Side-chain recognition of Elongin-B by a nanobody

Elongin-B is a ubiquitin-like protein that partners Elongin-C. The site considered here comprised a stretch of its beta sheet, an adjacent helix and a nearby loop.

Target sequence: MYVFLTIRRHKTTIFTDAKDSNTLFELKRIVEGILKRPPDKQQMYKDDQLLDHGKTLGECGFTSQTARPQAPATVGLAFRADEAFETLKI

Starting nanobody sequence: EVQLVESGGGLVQTGGSLRLSCTASGSITSFRVMGWYRQVPGTQYELVAGITRGGYTIYEDSVKGRFTISRDNAKNTLYLQMNSLKPEDTGMYYCAGPLEGSRSLSWGQGTQVTVSS

Residues are numbered sequentially along each chain, not by an antibody convention. All structures were modelled, and every gain, loss or tie described is a computed estimate rather than a measurement.

In the starting model, the nanobody's framework and its CDR1 and CDR2 loops gathered around target Phe15 on the sheet, while CDR3 reached target Ile34 on the helix. Each design made one swap in the parent, the best nanobody up to that point.

Val33Ile, in CDR1, scored below the parent. Both side chains lay against Phe4, Phe15, Thr16 and Asp17 of the target's sheet, so the added carbon found no new partner. It may have crowded a snug site, although contacts also shifted elsewhere, with binder Arg103 approaching the like-charged target Arg29.

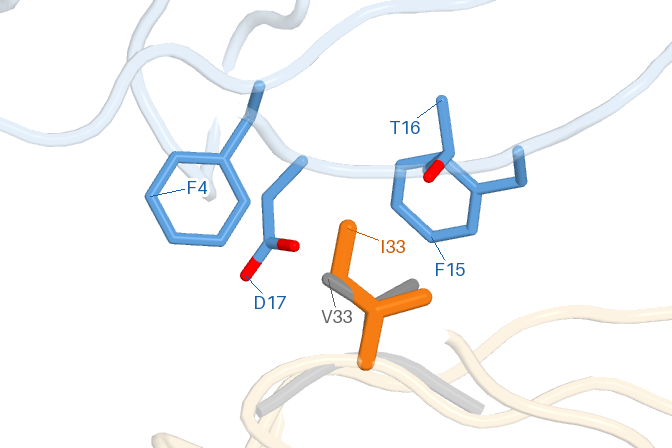
Val33Ile is shown with the old side chain in gray, the new one in orange, and target Phe4, Phe15, Thr16 and Asp17 in blue. Throughout, dashed lines are the polar contacts of just the one model drawn; the text follows the consensus of the predictions, so the two can differ.

Arg32His, also in CDR1, was predicted to weaken binding. Arginine had formed a hydrogen bond to target Tyr2 and a salt bridge with Asp17. Histidine still touched both but replaced those bonds with a hydrogen bond to Asp17, apparently a poor exchange.

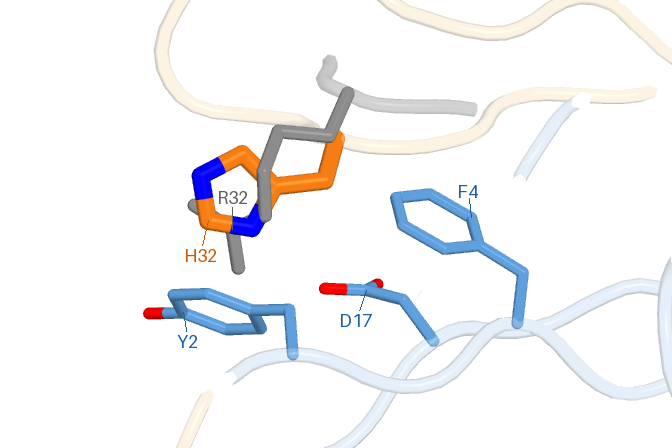
Arg32His is shown beside target Tyr2, Phe4 and Asp17.

Arg103Leu, in CDR3, was computed to be favorable, and this design became the parent. Arginine had only grazed Arg29 and Ile30 on the target's helix, and leucine brushed these and Glu26 just as lightly. With little new packing, the gain may have come from removing a positive charge near target Arg29.

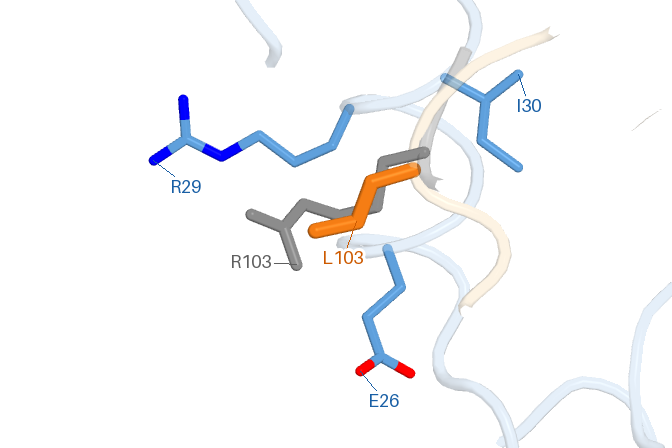
Arg103Leu is shown with target Glu26, Arg29 and Ile30.

Ile51Val, in CDR2, scored about level with the parent and was not kept. Either residue made only glancing contact with target Phe15, so the lost methyl group probably mattered little.

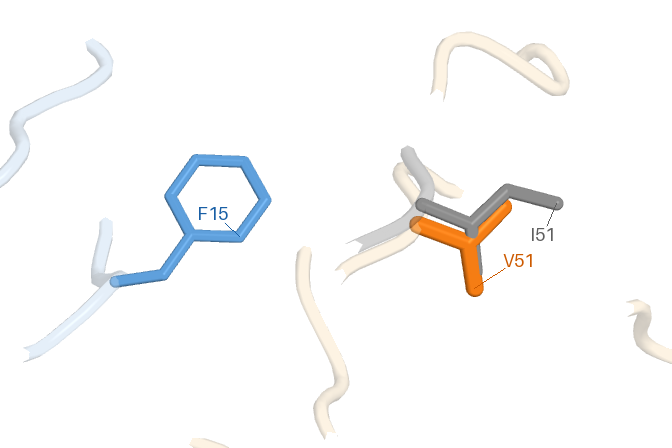
Ile51Val appears with target Phe15.

Arg32Leu was predicted to strengthen binding and was carried forward. Leucine gave up arginine's hydrogen bond and salt bridge but stayed against target Tyr2 and Asp17, while binder Glu100 gained packing and a hydrogen bond with Tyr2. The salt bridge was evidently dispensable. A nonpolar neighbor for the tyrosine ring, together with a new polar partner, may explain why leucine fared differently from histidine.

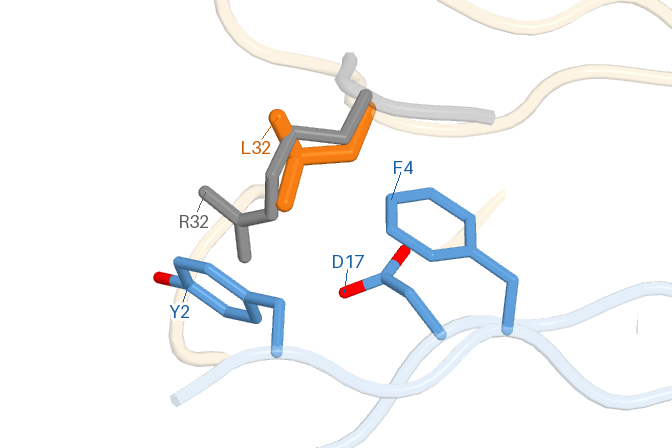
Arg32Leu is drawn with target Tyr2, Phe4 and Asp17.

The calculation disfavored Glu100Arg, in CDR3. Arginine remained against target Tyr2 but lacked glutamate's hydrogen bond, suggesting that the tyrosine hydroxyl was better served by an acceptor at this position.

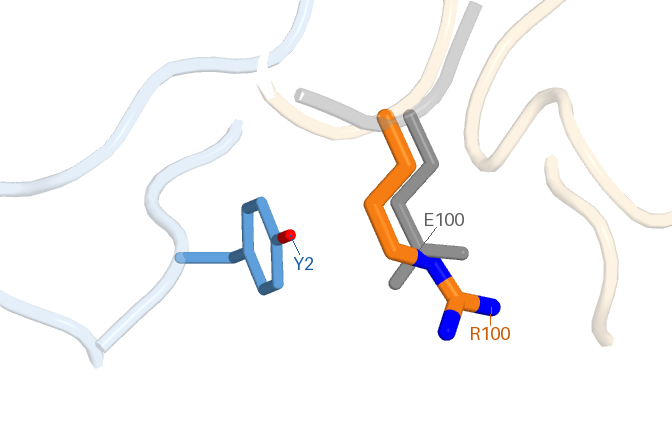
Glu100Arg is shown beside target Tyr2.

Gly50Phe, in CDR2, scored far below the parent. Glycine had just skimmed target Phe15, and with phenylalanine the nanobody could not be placed reliably on the target. There may have been no room for a ring, but no dependable contacts were available to confirm this.

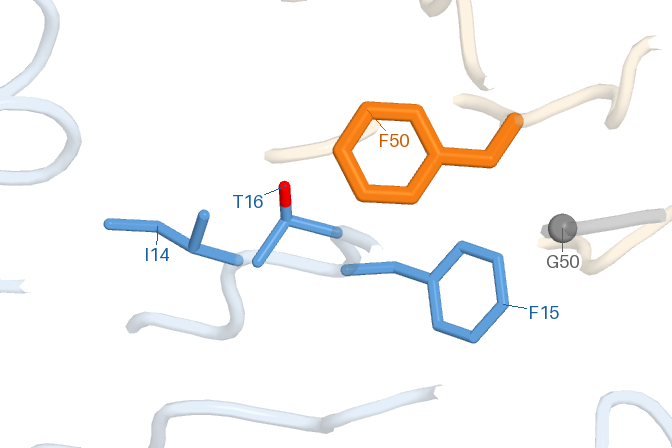
Gly50Phe appears with target Ile14, Phe15 and Thr16.

Leu105Phe, in CDR3, was expected to help and entered the parent. Leucine had rested on target Ile34 alone, whereas phenylalanine spanned Ile14 and Thr16 on the sheet and Ile30 and Ile34 on the helix. Covering this largely nonpolar seam probably outweighed the loss of contact between binder Pro98 and target Thr16.

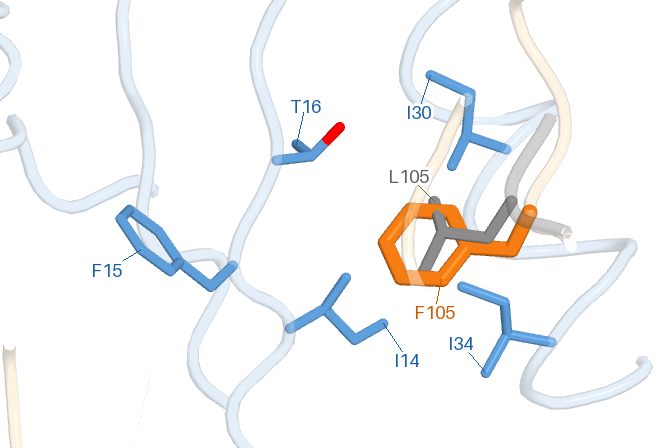
Leu105Phe is shown among target Ile14, Thr16, Ile30 and Ile34.

Val33Phe was computed to be strongly unfavorable. Valine had nestled among target Phe4, Phe15, Thr16 and Asp17, but the new design yielded no trustworthy binding arrangement. Overcrowding was a plausible cause, consistent with the milder penalty for isoleucine.

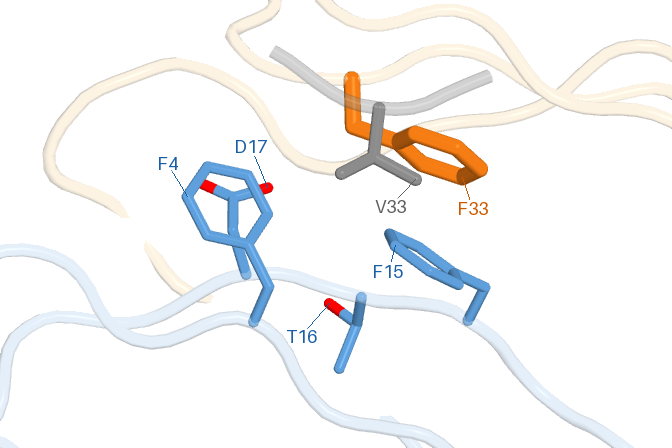
Val33Phe is drawn with target Phe4, Phe15, Thr16 and Asp17.

Phe105Ile was predicted to weaken binding greatly. Isoleucine held on to target Ile30 and Ile34 but lost Ile14 and Thr16, and the return of binder Pro98 to Thr16 did not compensate. Hydrophobicity alone seemed insufficient when the side chain no longer reached from helix to sheet.

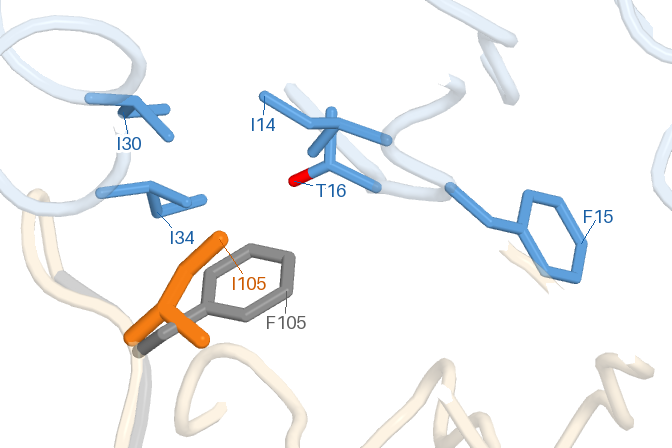
Phe105Ile appears among target Ile14, Thr16, Ile30 and Ile34.

Leu103Ile was computed to be neutral, so leucine stayed. In the current parent, leucine had settled against target Glu26 and Ile30. Isoleucine kept only Ile30, which suggested that the Glu26 contact contributed little.

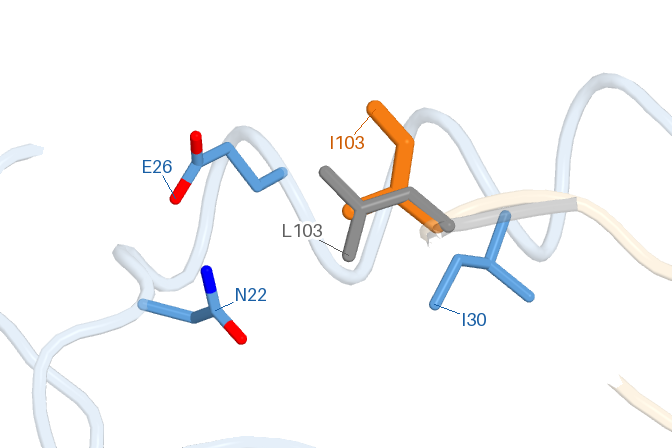
Leu103Ile is shown with target Asn22, Glu26 and Ile30.

Ile58Leu, in CDR2, made no appreciable difference to predicted binding and was not adopted. Both isomers leaned on target Phe15, a nonpolar contact that appeared indifferent to where the side chain branched.

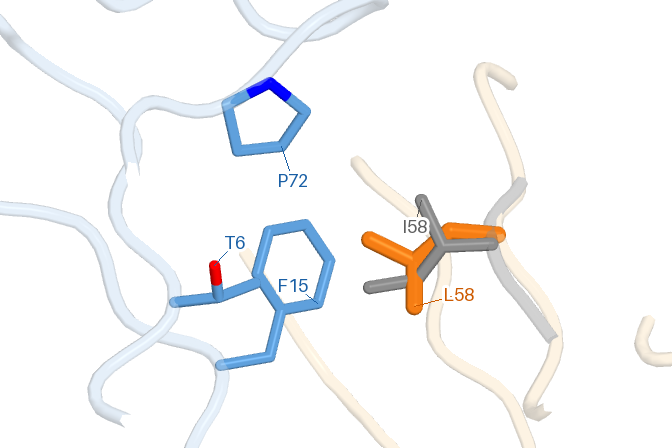
Ile58Leu is drawn with target Thr6, Phe15 and Pro72.

Tyr56Phe, in CDR2, scored on a par with the parent, which was retained. Either ring lay against Pro69 and Gln70 in the target's loop, implying that the hydroxyl group added little.

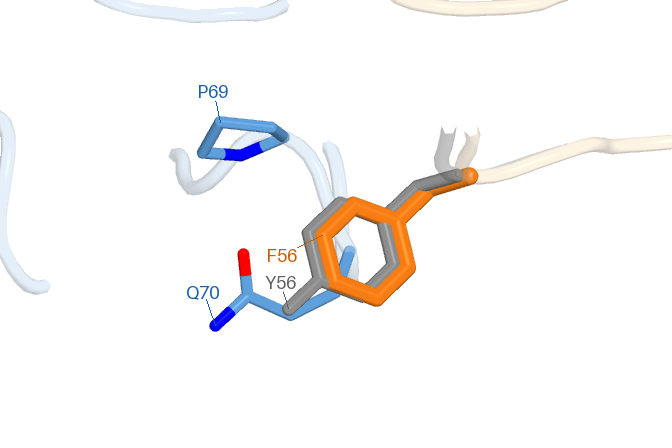
Tyr56Phe appears beside target Pro69 and Gln70.

Tyr56Ile was expected to hurt. Isoleucine still met target Pro69 and Gln70, but the nearby binder Thr52 lost its contact with Pro69. Aromatic faces often stack well on proline, and a branched side chain may have seated this loop less neatly.

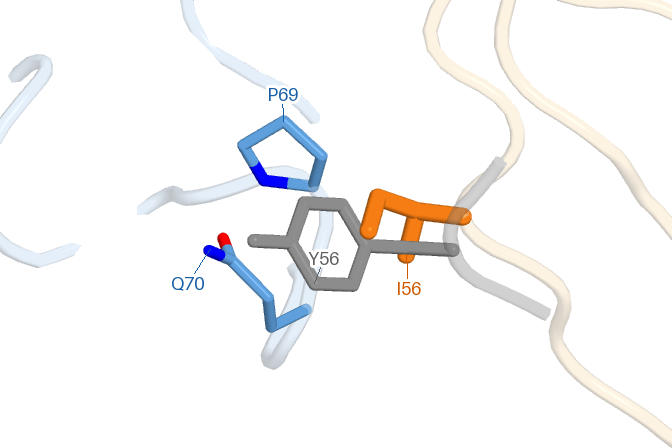
Tyr56Ile is shown with target Pro69 and Gln70.

Phe105His was roughly neutral in the calculation, and phenylalanine remained. Histidine kept target Thr16 and Ile34, lost Ile14 and Ile30, and formed a hydrogen bond to the backbone of Phe15. Binder Val33 also slipped away from target Asp17. The new bond may have offset the reduced packing, with a flat ring still linking sheet and helix.

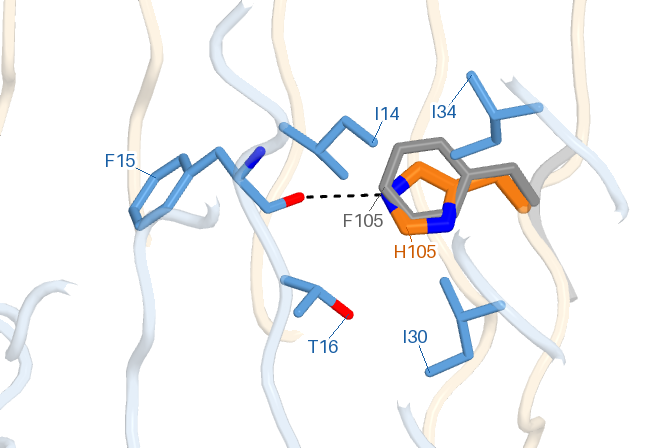
Phe105His is drawn among target Ile14, Phe15, Thr16, Ile30 and Ile34.

Tyr56His left predicted binding essentially unchanged and was set aside. Like tyrosine, histidine rested on target Pro69 and Gln70, supporting the inference that a flat ring mattered more here than its polarity.

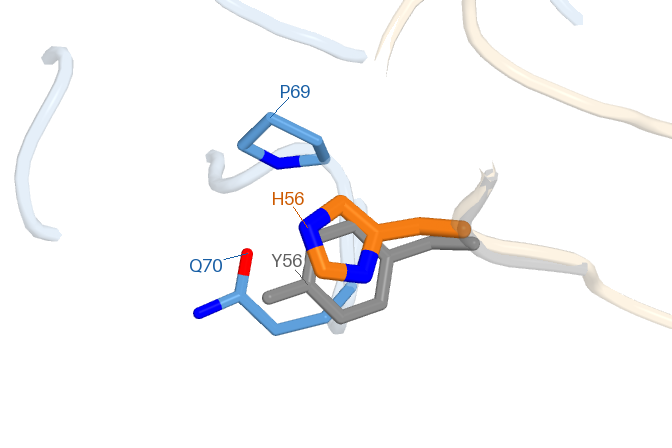
Tyr56His appears with target Pro69 and Gln70.

Val33Arg was heavily disfavored by the calculation. Arginine kept valine's packing partners and added a salt bridge with target Asp17, along with hydrogen bonds to the Thr16 side chain and the backbone of Phe15 and Thr16. Elsewhere, however, binder Tyr45 lost its backbone hydrogen bond to target Thr12, and binder Glu100 and Phe105 lost their packing against target Tyr2 and Ile14, respectively. Accommodating the long side chain probably disturbed the wider interface at a cost that new polar bonds could not repay.

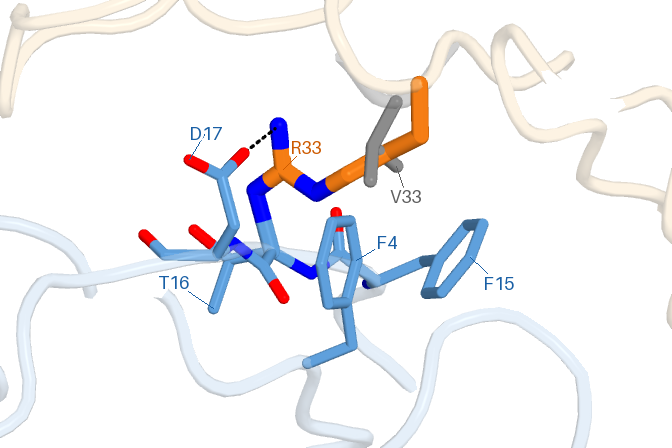
Val33Arg is shown among target Phe4, Phe15, Thr16 and Asp17.

The best design overall was Arg32Leu+Arg103Leu+Leu105Phe. It scored far above the starting nanobody, and its interface was predicted with confidence.

Final nanobody sequence: EVQLVESGGGLVQTGGSLRLSCTASGSITSFLVMGWYRQVPGTQYELVAGITRGGYTIYEDSVKGRFTISRDNAKNTLYLQMNSLKPEDTGMYYCAGPLEGSLSFSWGQGTQVTVSS

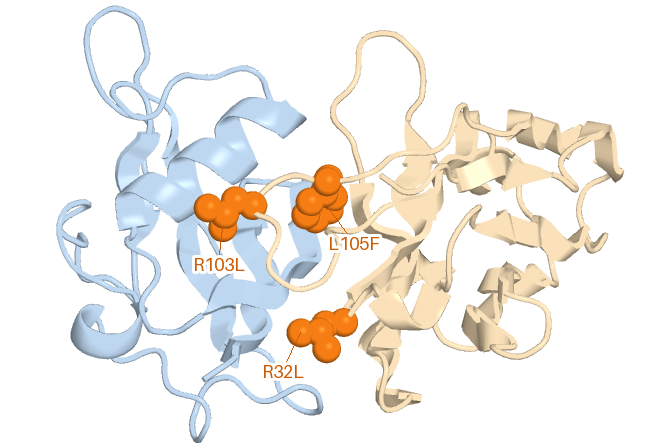
The whole final complex is shown with Elongin-B in pale blue, the nanobody in pale orange, and the side chains changed by Arg32Leu+Arg103Leu+Leu105Phe as orange spheres.

Taken together, the predictions favored a close, largely nonpolar fit around target Phe15, with compact residues at binder positions 33 and 50. Binder Leu47, Thr52 and either isoleucine or leucine at 58 surrounded that ring, while Tyr37 and Tyr45, which were never varied, hydrogen-bonded to its strand. Flat rings were preferred at binder position 105, bridging the target's sheet and helix, and at 56, against its Pro69 loop. Near target Tyr2, the favored pairing was leucine at 32 with glutamate at 100, and near target Arg29 it was an uncharged aliphatic residue at 103. The calculations argued against enlarging Val33, placing a bulky ring at 50, trading the rings at 56 or 105 for isoleucine, using histidine at 32, or putting arginine at 32, 100 or 103.